Substitutions in a minibinder against a Cytophagales ABC transporter ATPase

A methionine on a strand, the only sulfur-bearing residue of the site, lies among leucines and a valine on this ABC transporter ATPase from Cytophagales. An alanine-rich helix end lies to one side and a more polar patch to the other.

The target sequence, possibly a single domain of the protein, is: MYVPFDQLPASARIWIYQANRPFTAAELENLQPALRRFVDEWTSHGRTLAASVAVLHQQFLVVGLDEAVADASGCSIDASVRFVQSIEQQQQVQLLEKSKLAFLLDGNVMLLDRTALKEAVAAGALQTDTPYFDATRTTVGQLQAGWPAPAGTTWLARYFQSVA

The starting binder, 90 residues long and meeting the target with two helices, is: SRRIRRYRAEIRRLRRLVRRLQRQVKAVARELRKKRRQRSPEAPALVKKLRKLYIALSKAKNALARVIKQLKKQIIAEDAARRNGGHHPN

Backbone model:
């Protein structure tokens, strides 16, 4: 059962899929029927899930589920991953890569390999106030609290404690 | 094939670009540390330059990954065509 993303409760569970590039406006338009169809057909052992899907900042595919209505099963989660994989193939985009961190720099989403994080901080390119798209957020409420958020307020805080 | 050679040439070009941008990042980062120790008014401009280099590096790495994927697809397609076409090796 489709729920508009902005009508999900703060307790709703989310999965964030970070694209390796922004979607174009045409791609976003072409995706909408498939996104809606997936959510309308998404079930847990025959029970309809109260769910949504949105693309945030033209780059993050976010699936949301109101678990107060019905919980996802392992099979339900597997179905959502297969759906994401179908988008990857149709749009020639990566959505399941986990090794990169996303920052907002000069109005652009900049993807940084996790192995380059210490160097970028030491170089001064990233600071505590740098907006960071924390993909470890698990609820709608955590997105509503600020996404992106200052990097120093996230698990990245420990990387800014070094002194030159 | 000509198409495979073009992809390989583009991969080499993008790898060189990535290495060049990485060297520029290191050079600008060193200069920024120096200017901060001196409390120079030049430091903010160096931060802006460094961030532009990180954006360019991200774009170059993404382009490199895309062309590598295109090359792999082209190799598979040409291998399949060889099997189906029954052509003798040159």

All structures and binding outcomes here come from computational prediction, and none has been measured. Each design makes one substitution in the parent sequence, meaning the best binder so far.

1. Q: On binder helix 2, Val47 grazes target Gly124 and Gln127. What comes of changing valine 47 to alanine? A: The design ranks lower, and the binder cannot be placed reliably. Such light contacts hardly explain this, though valine may support the binder's own packing.

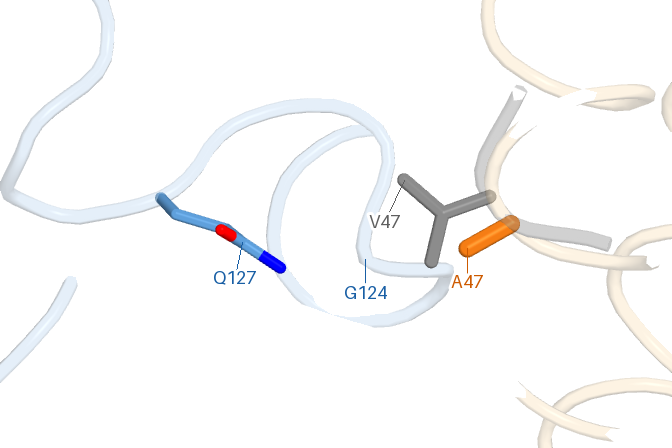
Valine 47 to alanine near target Gly124 and Gln127, with the old side chain gray, the new one orange and target residues blue. Throughout, dashed lines are the polar contacts of just the one model drawn; the text goes by what most predictions agree on, which may be fewer bonds.

2. Q: Binder Arg66, on helix 2, has no lasting contact with the target. How does arginine 66 to leucine fare? A: It is predicted to be beneficial and enters the parent sequence. Leucine only brushes target Gln92, while binder Arg51 gains packing on target Ala125 and binder Leu32 leaves target Gly124. Removing a positive charge may matter more than the small new contact.

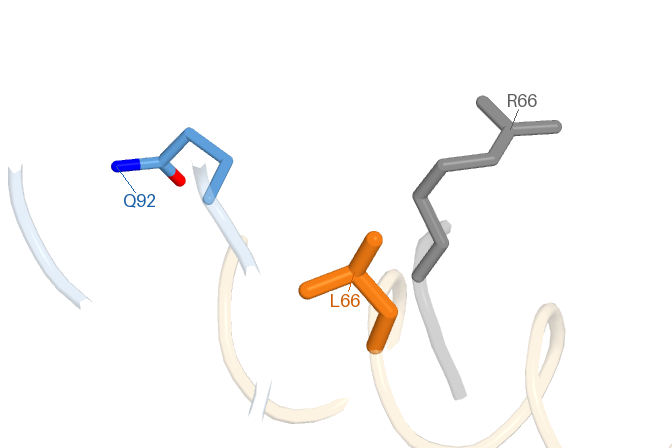
Arginine 66 to leucine, with target Gln92.

3. Q: Binder Lys73, on helix 2, hydrogen-bonds to target Gln92 at the start but has no steady partner in the current parent sequence. What does lysine 73 to leucine do? A: This design comes out ahead in the prediction and is carried forward. Leucine packs on Gln92, perhaps offering it a steadier surface than flexible lysine does. Contacts also rearrange far away, where binder Arg36 gains hydrogen bonds to the backbone of target Ala122 and Ala123.

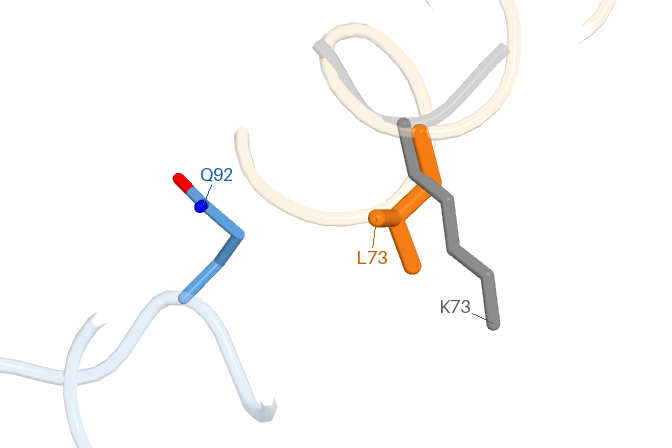
Lysine 73 to leucine beside target Gln92, with the old binder overlaid on the new pose.

4. Q: Binder Lys59, on helix 2, lightly touches target Asn108. What is the effect of lysine 59 to arginine? A: The substitution is predicted to be deleterious. Arginine makes the same faint contact, but the binder shifts, gaining contacts on the target's strands while its Leu32 and Arg36 lose theirs around target Ala123. That trade may be the cost.

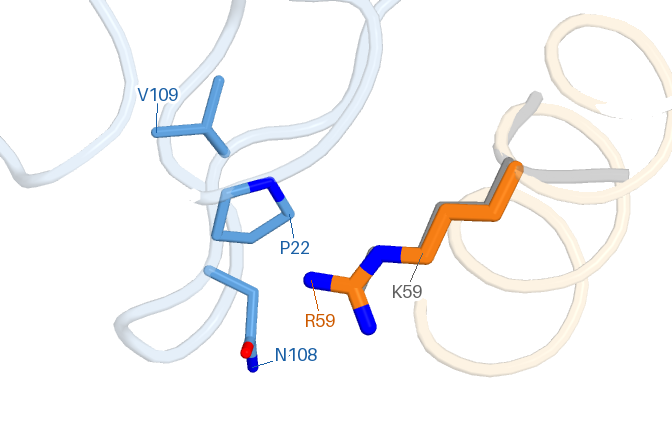
Lysine 59 to arginine near target Pro22, Asn108 and Val109, with the old binder overlaid on the new pose.

5. Q: Binder Leu66 now rests against target Arg21 and Thr24. Where does leucine 66 to lysine rank? A: It ranks lower, so leucine stays. Lysine merely skims target Arg21, Pro22 and Thr24. Both lysine and arginine trail leucine here, which suggests that a nonpolar side chain suits the neighborhood of Arg21 better than another positive charge.

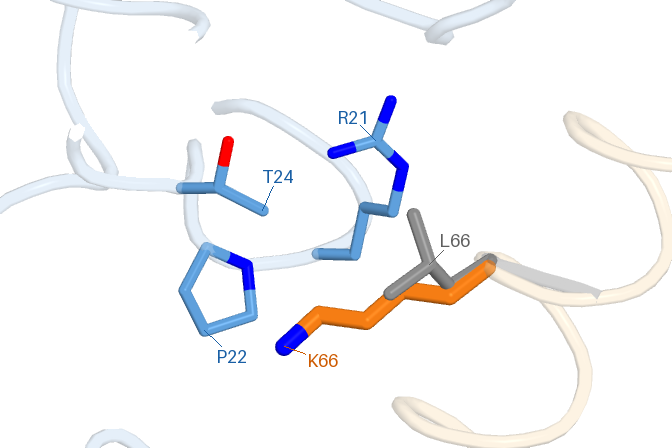
Leucine 66 to lysine, with target Arg21, Pro22 and Thr24.

6. Q: Binder Asn62, on helix 2, packs against target Pro22. What follows from asparagine 62 to tryptophan? A: The design comes out behind in the prediction. The ring spreads over target Arg21, Pro22 and Val109, binder Lys61 gains a salt bridge to target Asp113, and binder Ser58 moves its hydrogen bond from the backbone of target Val109 to that of Leu111. The bulk may disturb the neighboring fit despite the added contact.

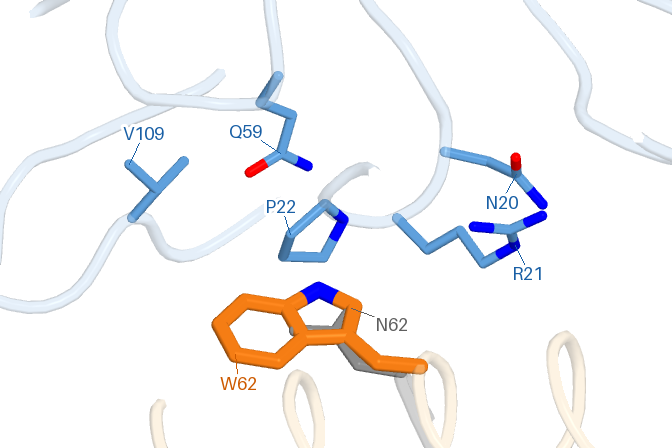
Asparagine 62 to tryptophan, with target Arg21, Pro22, Val109 and neighbors.

7. Q: On binder helix 1, Arg33 just reaches target Glu119. How does arginine 33 to alanine compare? A: It is predicted to be neutral and is not kept. Alanine makes no stable contact, so the glancing approach of opposite charges probably contributes little.

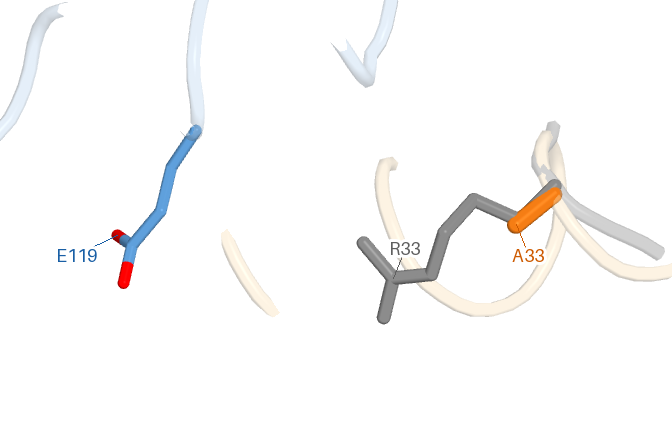
Arginine 33 to alanine, with target Glu119.

8. Q: Binder Lys72, on helix 2, lies against target Gln92. What about lysine 72 to arginine? A: The two rank about level, and lysine stays. Arginine also packs on Gln92, so either long, positive side chain seems to serve.

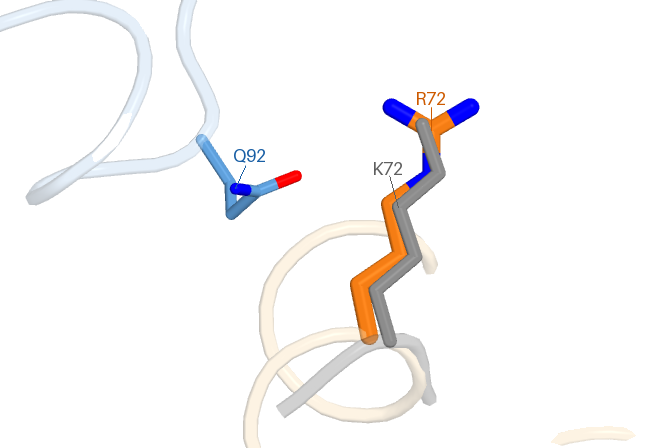
Lysine 72 to arginine, with target Gln92.

9. Q: Binder Arg36, on helix 1, hydrogen-bonds to the backbone of target Ala122 and Ala123. What happens with arginine 36 to leucine? A: The design ranks far lower, with no dependable placement on the target. Carbonyls at the end of a helix readily accept hydrogen bonds, and a leucine side chain cannot donate any, so the binder probably loses an anchor.

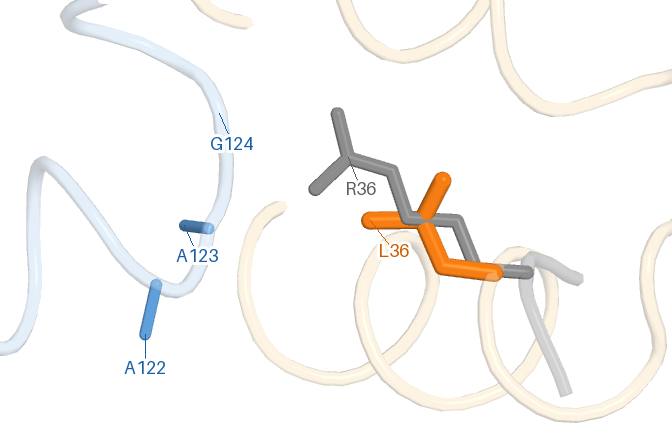
Arginine 36 to leucine near target Ala122, Ala123 and Gly124, with the variant overlaid on the parent's pose.

10. Q: Binder Lys69, on helix 2, forms a salt bridge with target Glu27, hydrogen-bonds to target Gln91, packs on it and Gln92, and sits near the like charge of target Arg21. How does lysine 69 to serine fare? A: It comes out far ahead in the prediction and joins the parent sequence. Serine hydrogen-bonds to Arg21 and the Gln92 backbone while packing on Gln92, and binder Tyr54 gains contact with target Met110. Replacing repulsion with a close polar fit likely outweighs the lost salt bridge.

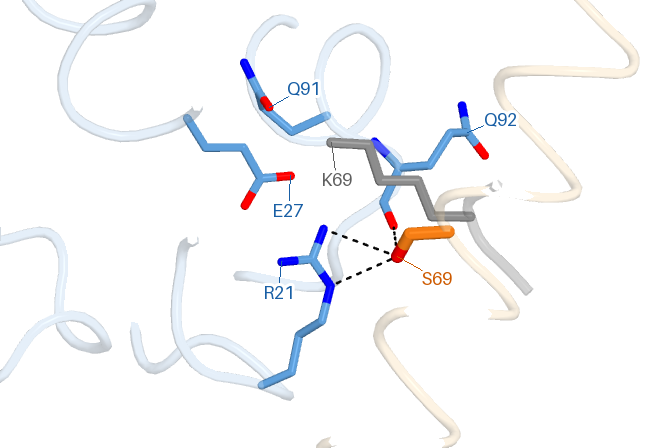
Lysine 69 to serine, with target Arg21, Glu27, Gln91 and Gln92.

11. Q: Binder Ile55, on helix 2, sits against target Leu105 and Asp106. What does isoleucine 55 to valine do? A: The ranking hardly moves, and isoleucine remains. Valine keeps the same partners, suggesting that the extra carbon is dispensable.

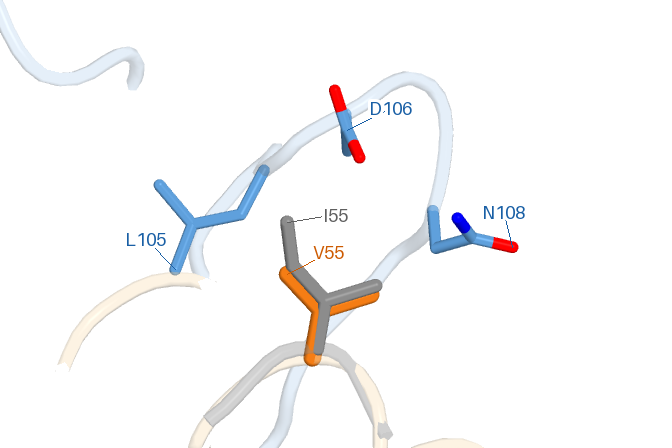
Isoleucine 55 to valine, with target Leu105, Asp106 and Asn108.

12. Q: Binder Asp79, late in helix 2, has no consistent target contact. What comes of aspartate 79 to arginine? A: The charge reversal is predicted to be neutral and is set aside. Arginine finds no partner either, presumably because the target is too distant.

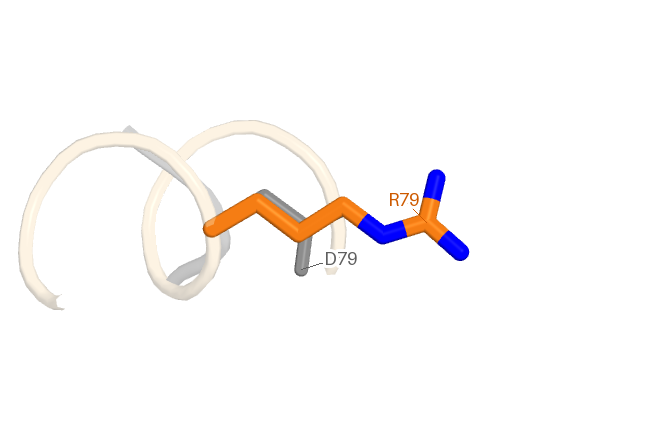
Aspartate 79 to arginine, with no target residue near enough to draw.

13. Q: Binder Arg30, on helix 1, lacks a regular partner on the target. Where does arginine 30 to lysine rank? A: It ranks alongside the parent sequence, which stands. Lysine preserves the charge and also stays off the interface, so the target probably sees little difference.

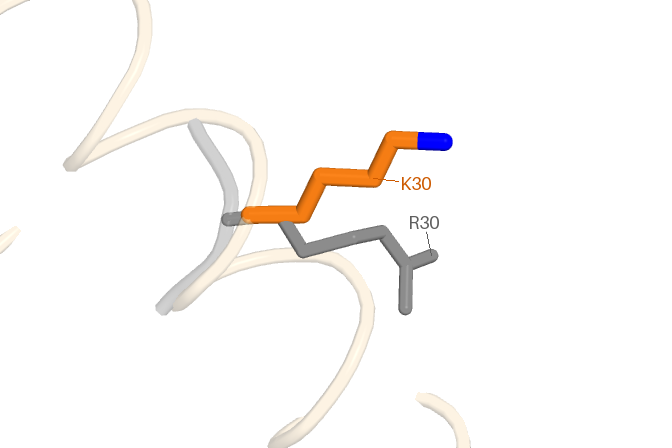
Arginine 30 to lysine, with no target residue within drawing range.

14. Q: Binder Ala29, on helix 1, brushes target Glu119. What is the effect of alanine 29 to lysine? A: The design comes out about even in the prediction and is not adopted. Lysine packs against Glu119 and forms a salt bridge with it. The pairing may only repay the cost of shedding water and fixing a flexible side chain.

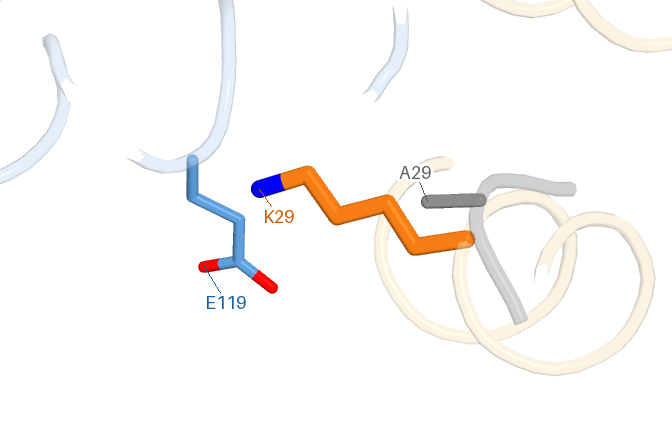
Alanine 29 to lysine, with target Glu119.

15. Q: Binder Leu32, on helix 1, leans on target Ala123. How does leucine 32 to arginine compare? A: It is predicted to be neutral, and leucine is retained. Arginine hydrogen-bonds to the backbone of target Ala122 while binder Arg36 loses that bond, so one donor appears simply to replace another.

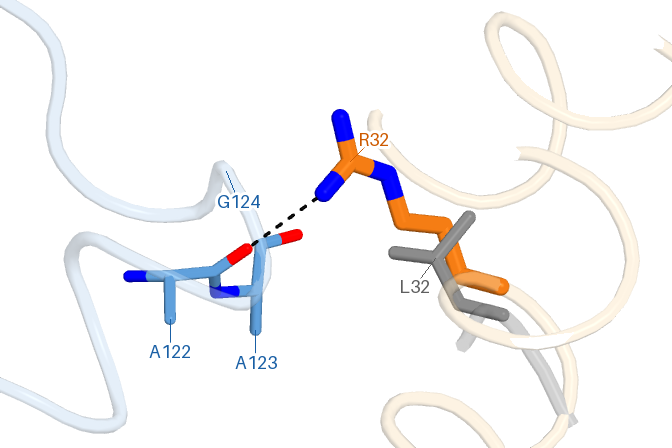
Leucine 32 to arginine, with target Ala122, Ala123 and Gly124.

16. Q: Binder Ser58, on helix 2, packs on target Met110 and hydrogen-bonds to the backbone of target Val109. What follows from serine 58 to asparagine? A: The rank is essentially unchanged, so serine stays. Asparagine keeps those contacts and adds a hydrogen bond to the backbone of target Leu111, which may merely replace a bond to water.

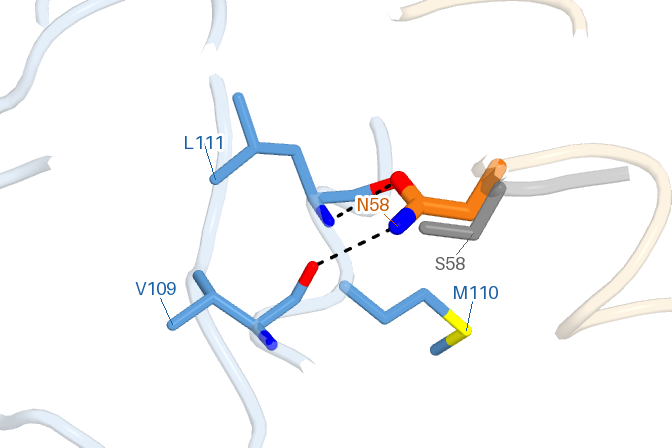
Serine 58 to asparagine, with target Val109, Met110 and Leu111.

17. Q: Binder Ser69 hydrogen-bonds to target Arg21 and the backbone of target Gln92, on which it also packs. What happens with serine 69 to tryptophan? A: It is predicted to be strongly deleterious. Tryptophan still lies against Gln92 but loses the hydrogen bonds, and binder Arg36, Tyr54 and Ser58 also give up contacts. Although binder Lys61 gains a salt bridge to target Asp113, the ring seems too large to let the helix settle.

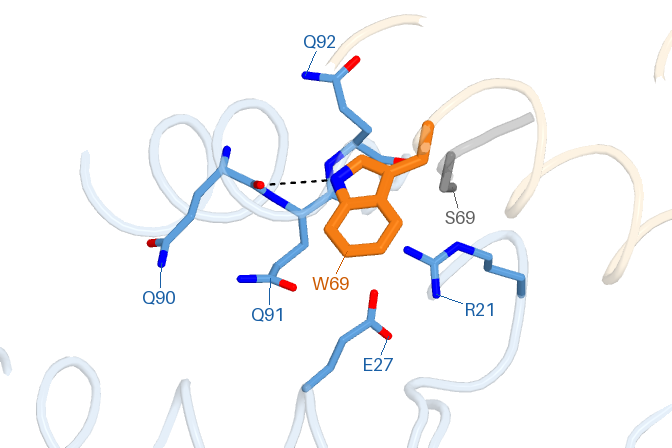
Serine 69 to tryptophan, with target Arg21, Glu27 and Gln90 through Gln92.

18. Q: Starting from the same contacts with target Arg21 and Gln92, how does serine 69 to histidine fare? A: This design falls far behind in the prediction, and serine remains. Histidine hydrogen-bonds to target Glu27 and the Gln91 backbone, and packs on target Gln91 and Gln92. Binder Lys72 gains a hydrogen bond to Gln92, while binder Leu73 loses its packing there. Like lysine and tryptophan, histidine is larger than serine and makes no bond to Arg21, which may explain why all three trail it.

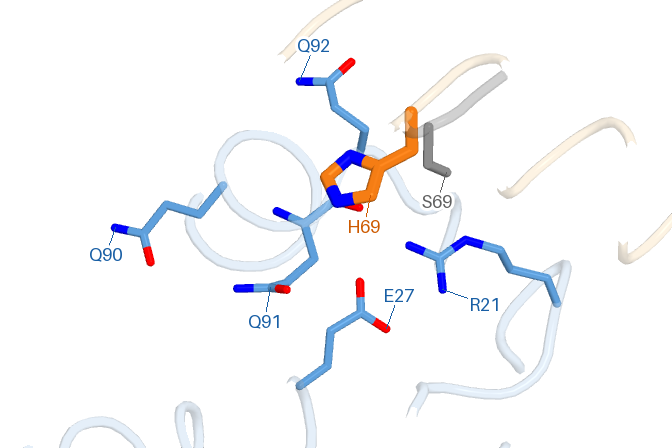
Serine 69 to histidine, with target Arg21, Glu27 and Gln90 through Gln92.

The best design combines arginine 66 to leucine, lysine 73 to leucine and lysine 69 to serine. It ranks far higher than the start, and its interface is predicted with confidence.

Its sequence is: SRRIRRYRAEIRRLRRLVRRLQRQVKAVARELRKKRRQRSPEAPALVKKLRKLYIALSKAKNALALVISQLKLQIIAEDAARRNGGHHPN

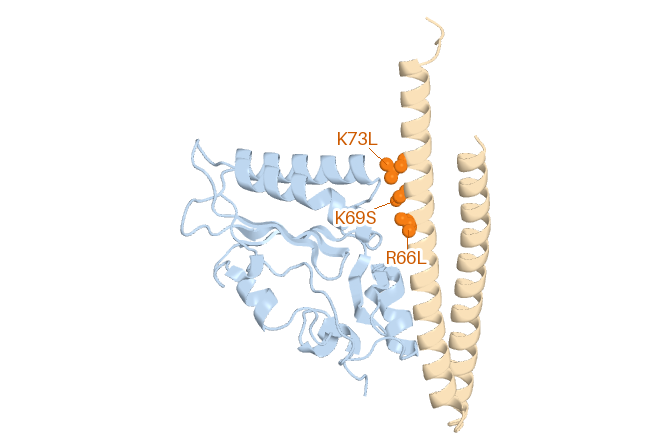
The final complex, with the target pale blue, the binder pale orange and side chains that differ from the start as orange spheres.

At the target's polar patch around Arg21 and Gln92, the predictions favor a small hydrogen-bonding serine at binder position 69, flanked by leucines at 66 and 73. At the other end, they favor binder Arg36 bonding to the target backbone at Ala122, and valine over alanine at binder position 47. In between, binder Leu50, Tyr54, Ile55 and Ser58 cover the surface around target Ala125, Met110 and Leu105. The first two are untested, while 55 tolerates valine and 58 asparagine.

The predictions disfavor positive charge at binder positions 66 and 69, tryptophan at 62, either tested ring at 69, leucine at 36 and arginine at 59. An added salt bridge to target Glu119 brings no predicted gain.